Q: The target is a PDZ domain-containing protein from Gastropoda.

Target sequence: MADDIVSVTMRRKNTATPWGFNMQGGIDLGCCVYIQKVNPRGIAYKSGVRPGDAILQIGNTPAQYLSHQSAKMEIIRSGNDLDLIVQR

Starting nanobody, numbered sequentially along the chain: QVQLVESGGGLVRTGGSLRLSCAASGSISRIVFAKWYRQAPGLQREWIATIWTESLKNYASSVEGRFTGSRENEETVYLYLNNLEPEDTAVYYCEVFIRSTEKSYWGQGTQVTVSS

Computed backbone of the complex, before any changes:
Amino acid sequence: MADDIVSVTMRRKNTATPWGFNMQGGIDLGCCVYIQKVNPRGIAYKSGVRPGDAILQIGNTPAQYLSHQSAKMEIIRSGNDLDLIVQR
Amino acid sequence: QVQLVESGGGLVRTGGSLRLSCAASGSISRIVFAKWYRQAPGLQREWIATIWTESLKNYASSVEGRFTGSRENEETVYLYLNNLEPEDTAVYYCEVFIRSTEKSYWGQGTQVTVSS
Repeated sequence: MADDIVSVTMRRKNTATPWGFNMQGGIDLGCCVYIQKVNPRGIAYKSGVRPGDAILQIGNTPAQYLSHQSAKMEIIRSGNDLDLIVQR
Repeated sequence: QVQLVESGGGLVRTGGSLRLSCAASGSISRIVFAKWYRQAPGLQREWIATIWTESLKNYASSVEGRFTGSRENEETVYLYLNNLEPEDTAVYYCEVFIRSTEKSYWGQGTQVTVSS
């Protein structure tokens, strides 16, 4: 079964606009952080994010072994320019 | 309708091996990841392994090196239990996340009993 690595670029005009996904997991919870749900009308969906995507990188930070909280902080630190590398 | 079937448990002697399986059925049932847990009598459920792909797997320290997960296809995940000890006696559960439903599903559990 082949791995499907996808790069996603997301941009928003201010931090008050939600990206439109929720994240679950983290190495502290027994798995890589991943995308659980995606708002079909939101930025993340329109940018190519899909449910079940394992988050391998947030911005320039490898995410495979991040705790849930650390991954959340990296997403917050990305501000209005969020780049992800995911495994689908 | 997604249905999850666990199997492969049984009675084995110390040092023995078993292969557990976790299979999803239904129209377009693709497992994104499978998490394996176990629960021994009187203890809380313990996470032991997560299988995404052949290159993305995580193990609890209590089983690392002895248990190996693998994905055989989009609908089936295995957990190989090697060098079993009496302390591995438990009901083993898998939890799978299915992409098409965006939900997790649990199996009923499969009993593993390790005798001395």

A: Every structure and binding effect here is computed rather than measured.

Q: With N58Y, does the binder become less sticky toward the target?

A: No, it is predicted to become stickier. In CDR2, N58 touches only target I27. Tyrosine also reaches target C31, C32, Q64 and Y65 and hydrogen-bonds to the Q64 backbone. That broader fit probably outweighs the loss of binder W47's hydrogen bond to target G30. This variant becomes the template for further swaps.

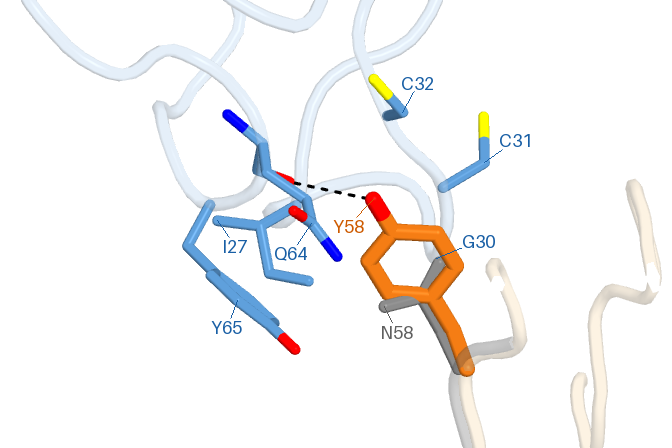
N58Y beside target I27, C31, C32, Q64 and Y65, with the old side chain gray, the new orange and target residues blue. Throughout, dashed lines are the polar contacts of just the one model drawn; a bond that most other predictions lack is treated as absent in the text.

Q: How do T53S and R99G together change binding?

A: They boost predicted binding, and both enter the template. S53 keeps the hydrogen bond to target Q87 and adds one to D3. G99 gives up a bond to the target's P51 backbone, but removes a positive charge that initially sits near target R88. Either swap could be responsible.

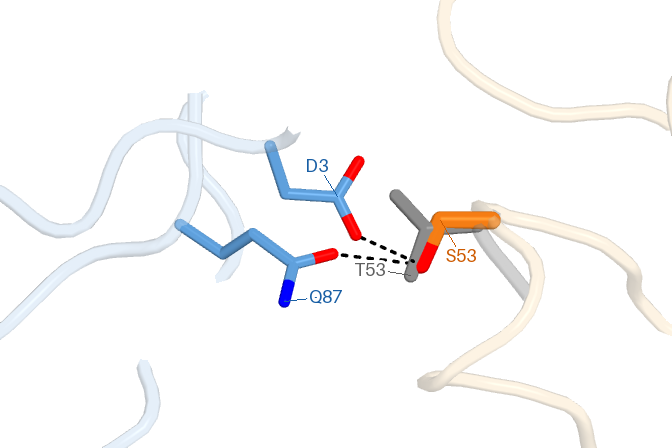
T53S beside target D3 and Q87.

Q: Do Y58Q and F97W leave affinity intact?

A: No, predicted affinity drops sharply. Q58 bonds to the target backbone but loses I27 and Y65. In CDR3, W97 keeps target G52 but loses Y34 and Q36, and binder E102 leaves target K37. Thinner packing at both sites is the likely cost, and the template stands.

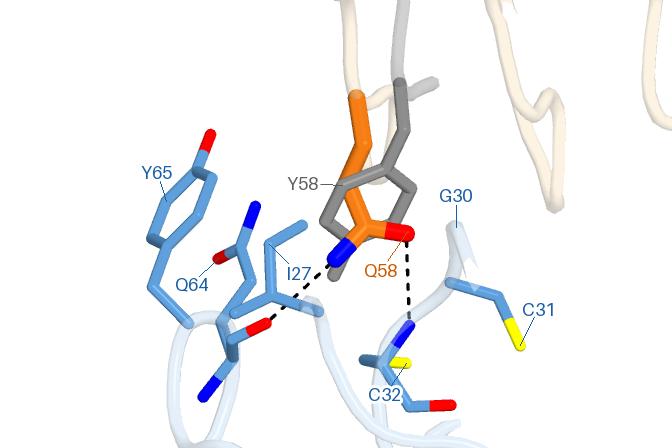
Y58Q beside target I27, C32, Q64 and Y65.

Q: Does the F33M, E102P variant bind more tightly than the template?

A: No, it is predicted to bind far less tightly. In the template, F33 rests against target Y34, while E102 touches target K37 and P51 and bonds to the V38 backbone. The swaps remove an aromatic ring and a carboxylate, but the variant cannot be placed reliably, so its contacts are unknown.

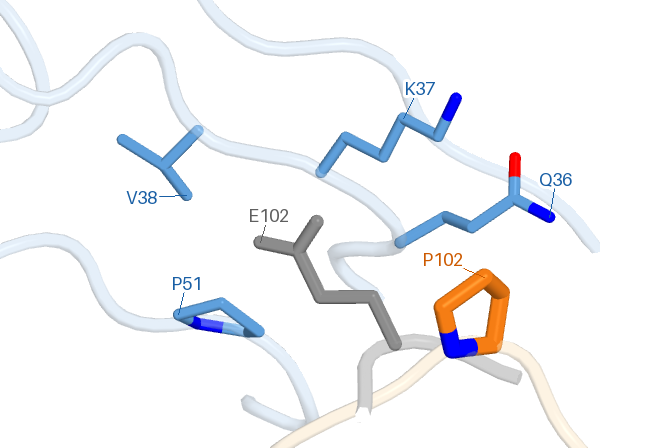
E102P beside target K37, V38 and P51.

Q: Does the L56F, G99L variant still hold on as well?

A: No, its predicted hold is much weaker. Binder L56 nestles against target L56, Q64 and Q87, while G99 only grazes target P51. Both swaps add bulk, but no dependable arrangement emerges to show whether either crowds the target.

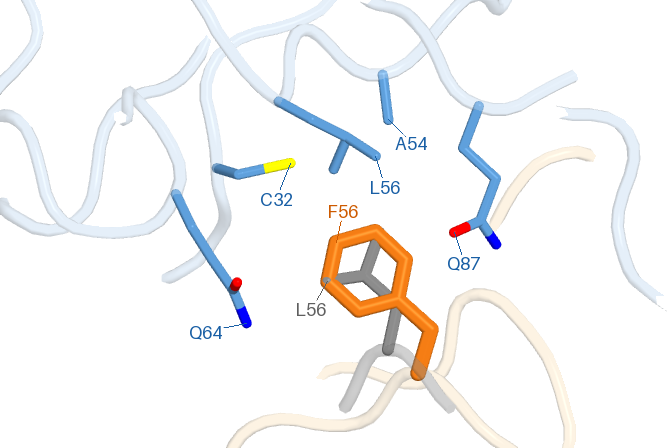
Binder L56F beside target L56, Q64 and Q87.

Q: With F33V and Y58Q, does the binder become less sticky?

A: Yes, far less sticky in the prediction, with no clear docking position. Two rings disappear, one from against target Y34 and one from the patch around target I27 and Y65. The smaller replacements may cover too little surface.

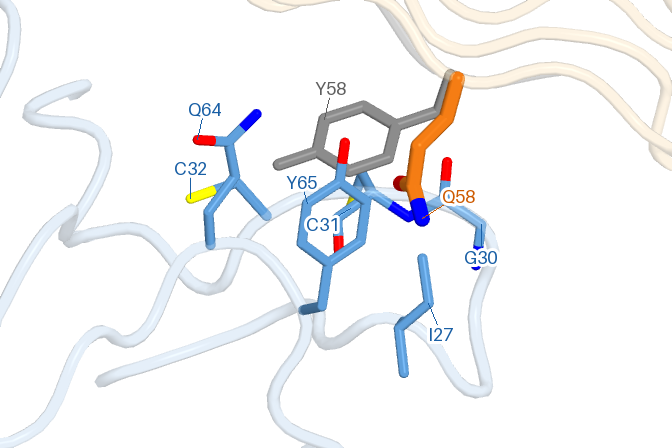
Y58Q laid onto the template's pose, beside target I27, Q64 and Y65.

Q: Briefly, what do Y58L and G99A do to binding?

A: They severely erode predicted binding. Leucine lacks tyrosine's ring and hydroxyl, and alanine allows the backbone less freedom than glycine. Either might matter, but the modelled complex is too uncertain to tell.

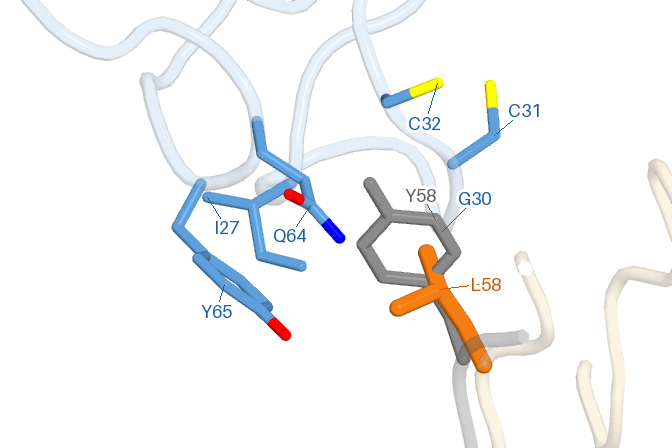
Y58L beside target I27, C31, C32, Q64 and Y65.

Q: Is affinity unchanged by V32A and S100A?

A: No, predicted affinity increases, and both swaps join the template. A32 touches target G52 just as valine does, and binder position 100 has no lasting contact either way. Binder R71 also loses contact with target M1. These contacts do not explain the gain.

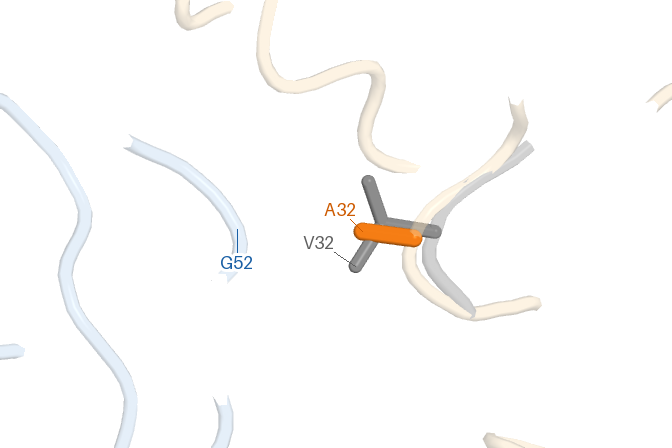
V32A beside target G52.

Q: Does the F97E variant bind more tightly than this template?

A: No, it is expected to bind far less tightly. F97 lies against target Y34, Q36 and G52, whereas glutamate finds no steady partner. Binder A32 and K35 lose their contacts too, though W52 and S55 each gain one. A charged group seems a poor substitute for a nonpolar ring here.

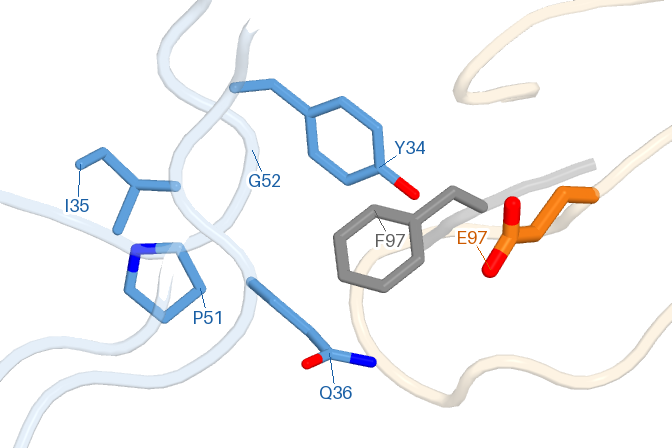
F97E beside target Y34, Q36 and G52.

Q: With S55D and Y58S, does the binder hold on as well as before?

A: No, its modelled hold is much poorer. D55 loses serine's hydrogen bond to target D3, perhaps because the two aspartates repel. S58 merely brushes target G30, abandoning tyrosine's whole patch, and binder L56 loses target Q64.

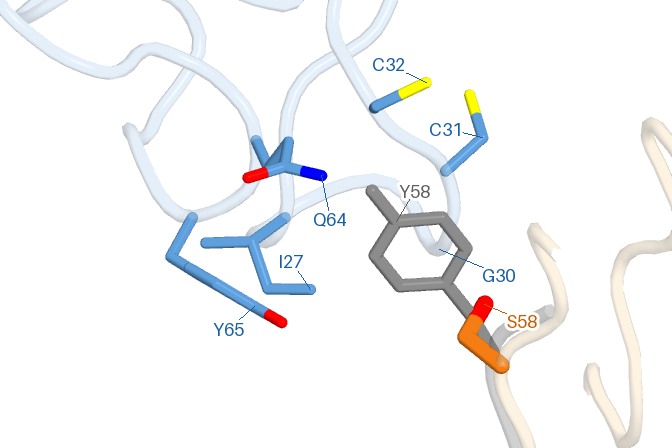
Y58S beside target I27, G30, Q64 and Y65.

Q: Do S55A and L56M make the binder less sticky?

A: Yes, it is predicted to be less sticky. M56 keeps leucine's contacts and adds target C32, but A55 has no hydroxyl to bond with target D3. That lost bond is a plausible cause, although methionine may contribute.

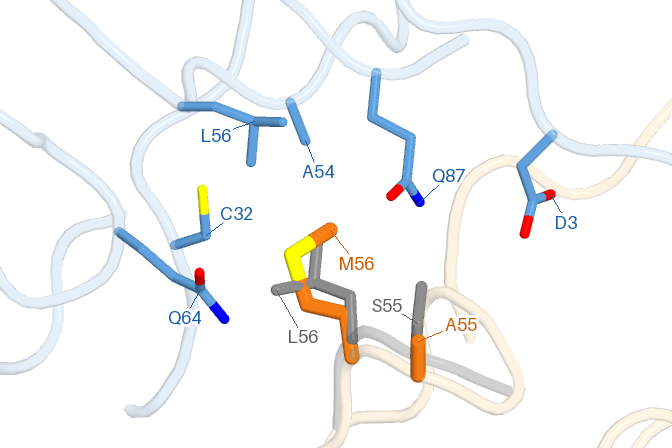
Binder L56M and S55A beside target D3, C32, L56, Q64 and Q87.

Q: How does Y58L alone change binding?

A: It erodes predicted binding. Leucine still touches target I27, C31 and Y65, but loses C32 and the Q64 backbone bond. Binder T50 loses target C31 while F33 and W52 gain it, and binder W47 regains its bond to target G30. Nonpolar packing apparently replaces only part of what tyrosine offers.

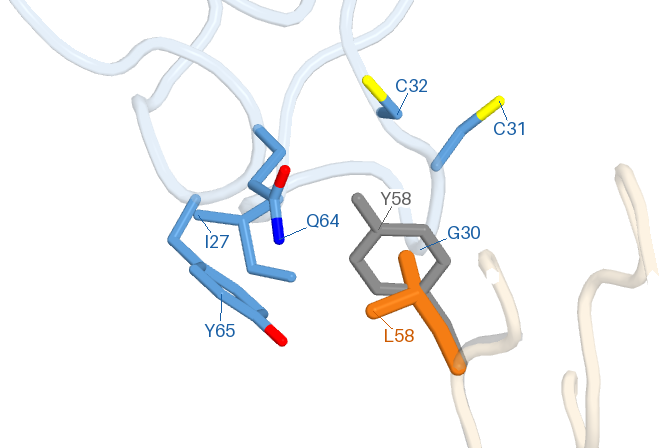
Y58L beside target I27, C31, C32, Q64 and Y65.

Q: Does L56F by itself leave affinity intact?

A: No, computed affinity falls steeply. Phenylalanine keeps target L56, Q64 and Q87 and adds C32, while binder K35 loses target C31. The contacts hardly explain so large a drop, though the bigger ring might disturb the surrounding fit.

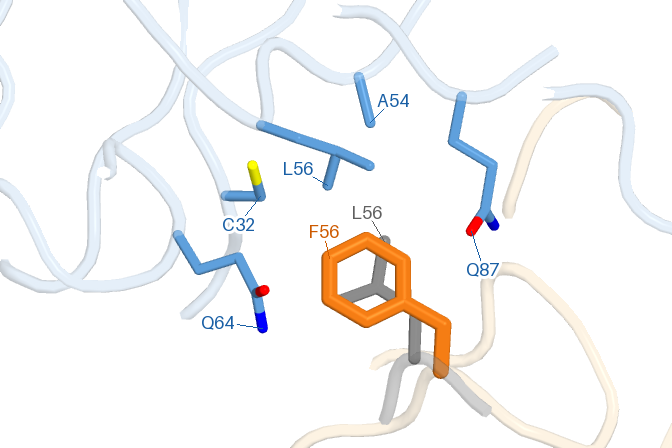
Binder L56F beside target C32, L56, Q64 and Q87.

Q: Does the L56I, G99K variant bind more tightly than the template?

A: No, far less tightly, by prediction. Isoleucine branches closer to the backbone than leucine and loses target Q64. Like glycine, K99 only skims the target, but it brings a positive charge near target R88, which may repel it. Binder E102 also loses its bond to target V38.

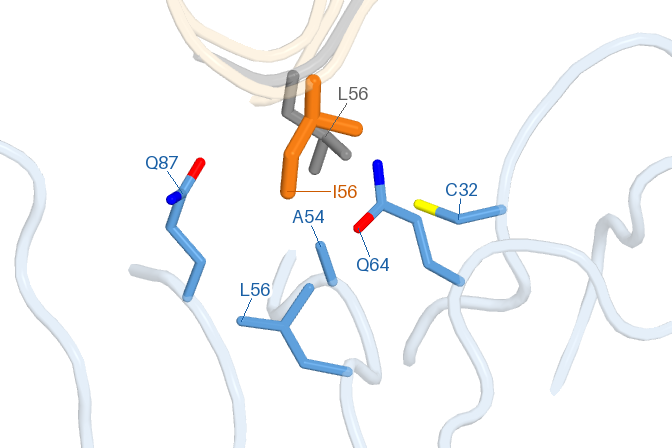
Binder L56I beside target L56, Q64 and Q87.

Q: Does the F33Y, L56I variant hold on as well as the template?

A: No, its predicted grip is far weaker. Y33 stays against target Y34 and adds a hydrogen bond to it, but I56 again misses target Q64, and binder K35 loses its bond to the target's L29 backbone. Isoleucine is a recurring suspect, though it is not isolated.

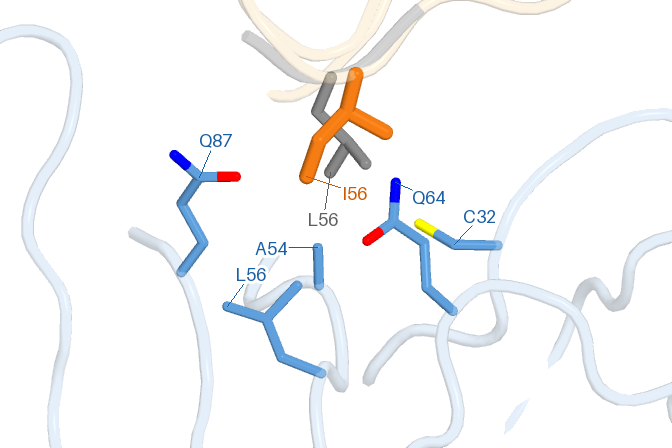
Binder L56I beside target C32, A54, L56, Q64 and Q87.

Q: With S53P and L56M, is the binder less sticky?

A: Yes, much less in the prediction, and its placement is unresolved. Proline lacks the hydroxyl serine can offer target D3 and Q87, and it constrains the backbone. That could unsettle CDR2, but methionine's share is unknown.

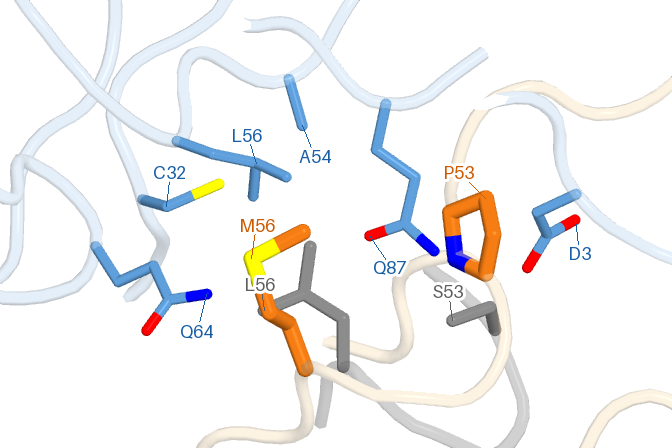
Binder L56M and S53P beside target D3, L56, Q64 and Q87.

Q: What do K35T and F97G do to binding?

A: They greatly weaken predicted binding, leaving no trustworthy model of the complex. Threonine is probably too short to reach target L29 and C31 as lysine does, and glycine has no side chain to lay against target Y34, Q36 and G52.

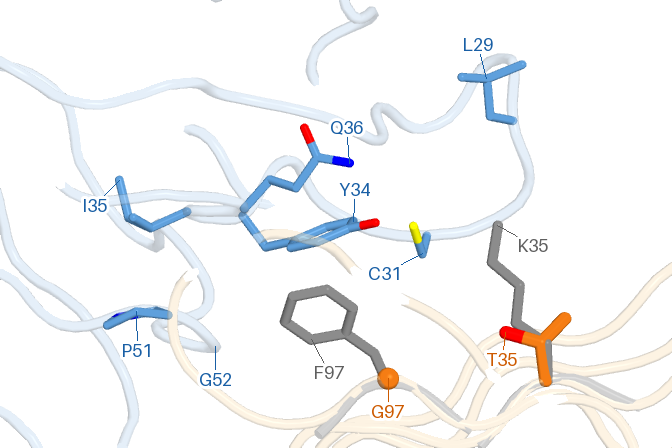
F97G and K35T laid onto the template's pose, beside target L29, C31, Y34, Q36 and G52.

Q: Which design comes out best overall?

A: The template carrying V32A, T53S, N58Y, R99G and S100A. It is predicted to bind far better than the starting nanobody, with a confidently modelled interface.

Its sequence: QVQLVESGGGLVRTGGSLRLSCAASGSISRIAFAKWYRQAPGLQREWIATIWSESLKYYASSVEGRFTGSRENEETVYLYLNNLEPEDTAVYYCEVFIGATEKSYWGQGTQVTVSS

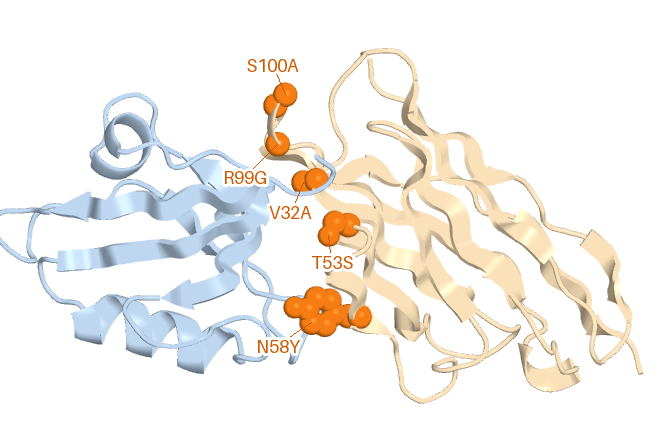
The whole final complex, with the target pale blue, the binder pale orange and side chains that differ from the start as orange spheres.

Q: What does this target want from a binder?

A: The predictions favor aromatic packing supported by hydrogen bonds. The clearest cases are tyrosine at binder 58, covering target I27, C31, C32 and Y65 while bonding to the Q64 backbone, and phenylalanine at 97, against target Y34, Q36 and G52. Binder F33 and W52 also meet target Y34, while binder K35, T50 and E102 bond to the target's backbone. At binder 56, leucine fares best, and phenylalanine shows that more contacts need not mean better predicted binding.

Paired swaps suggest, less firmly, serines at binder 53 and 55 to bond with target D3, and small residues at binder 32, 99 and 100. The predictions argue against shrinking Y58, putting glutamate at 97 or a ring at 56, and, more tentatively, placing like charges near target D3 or R88.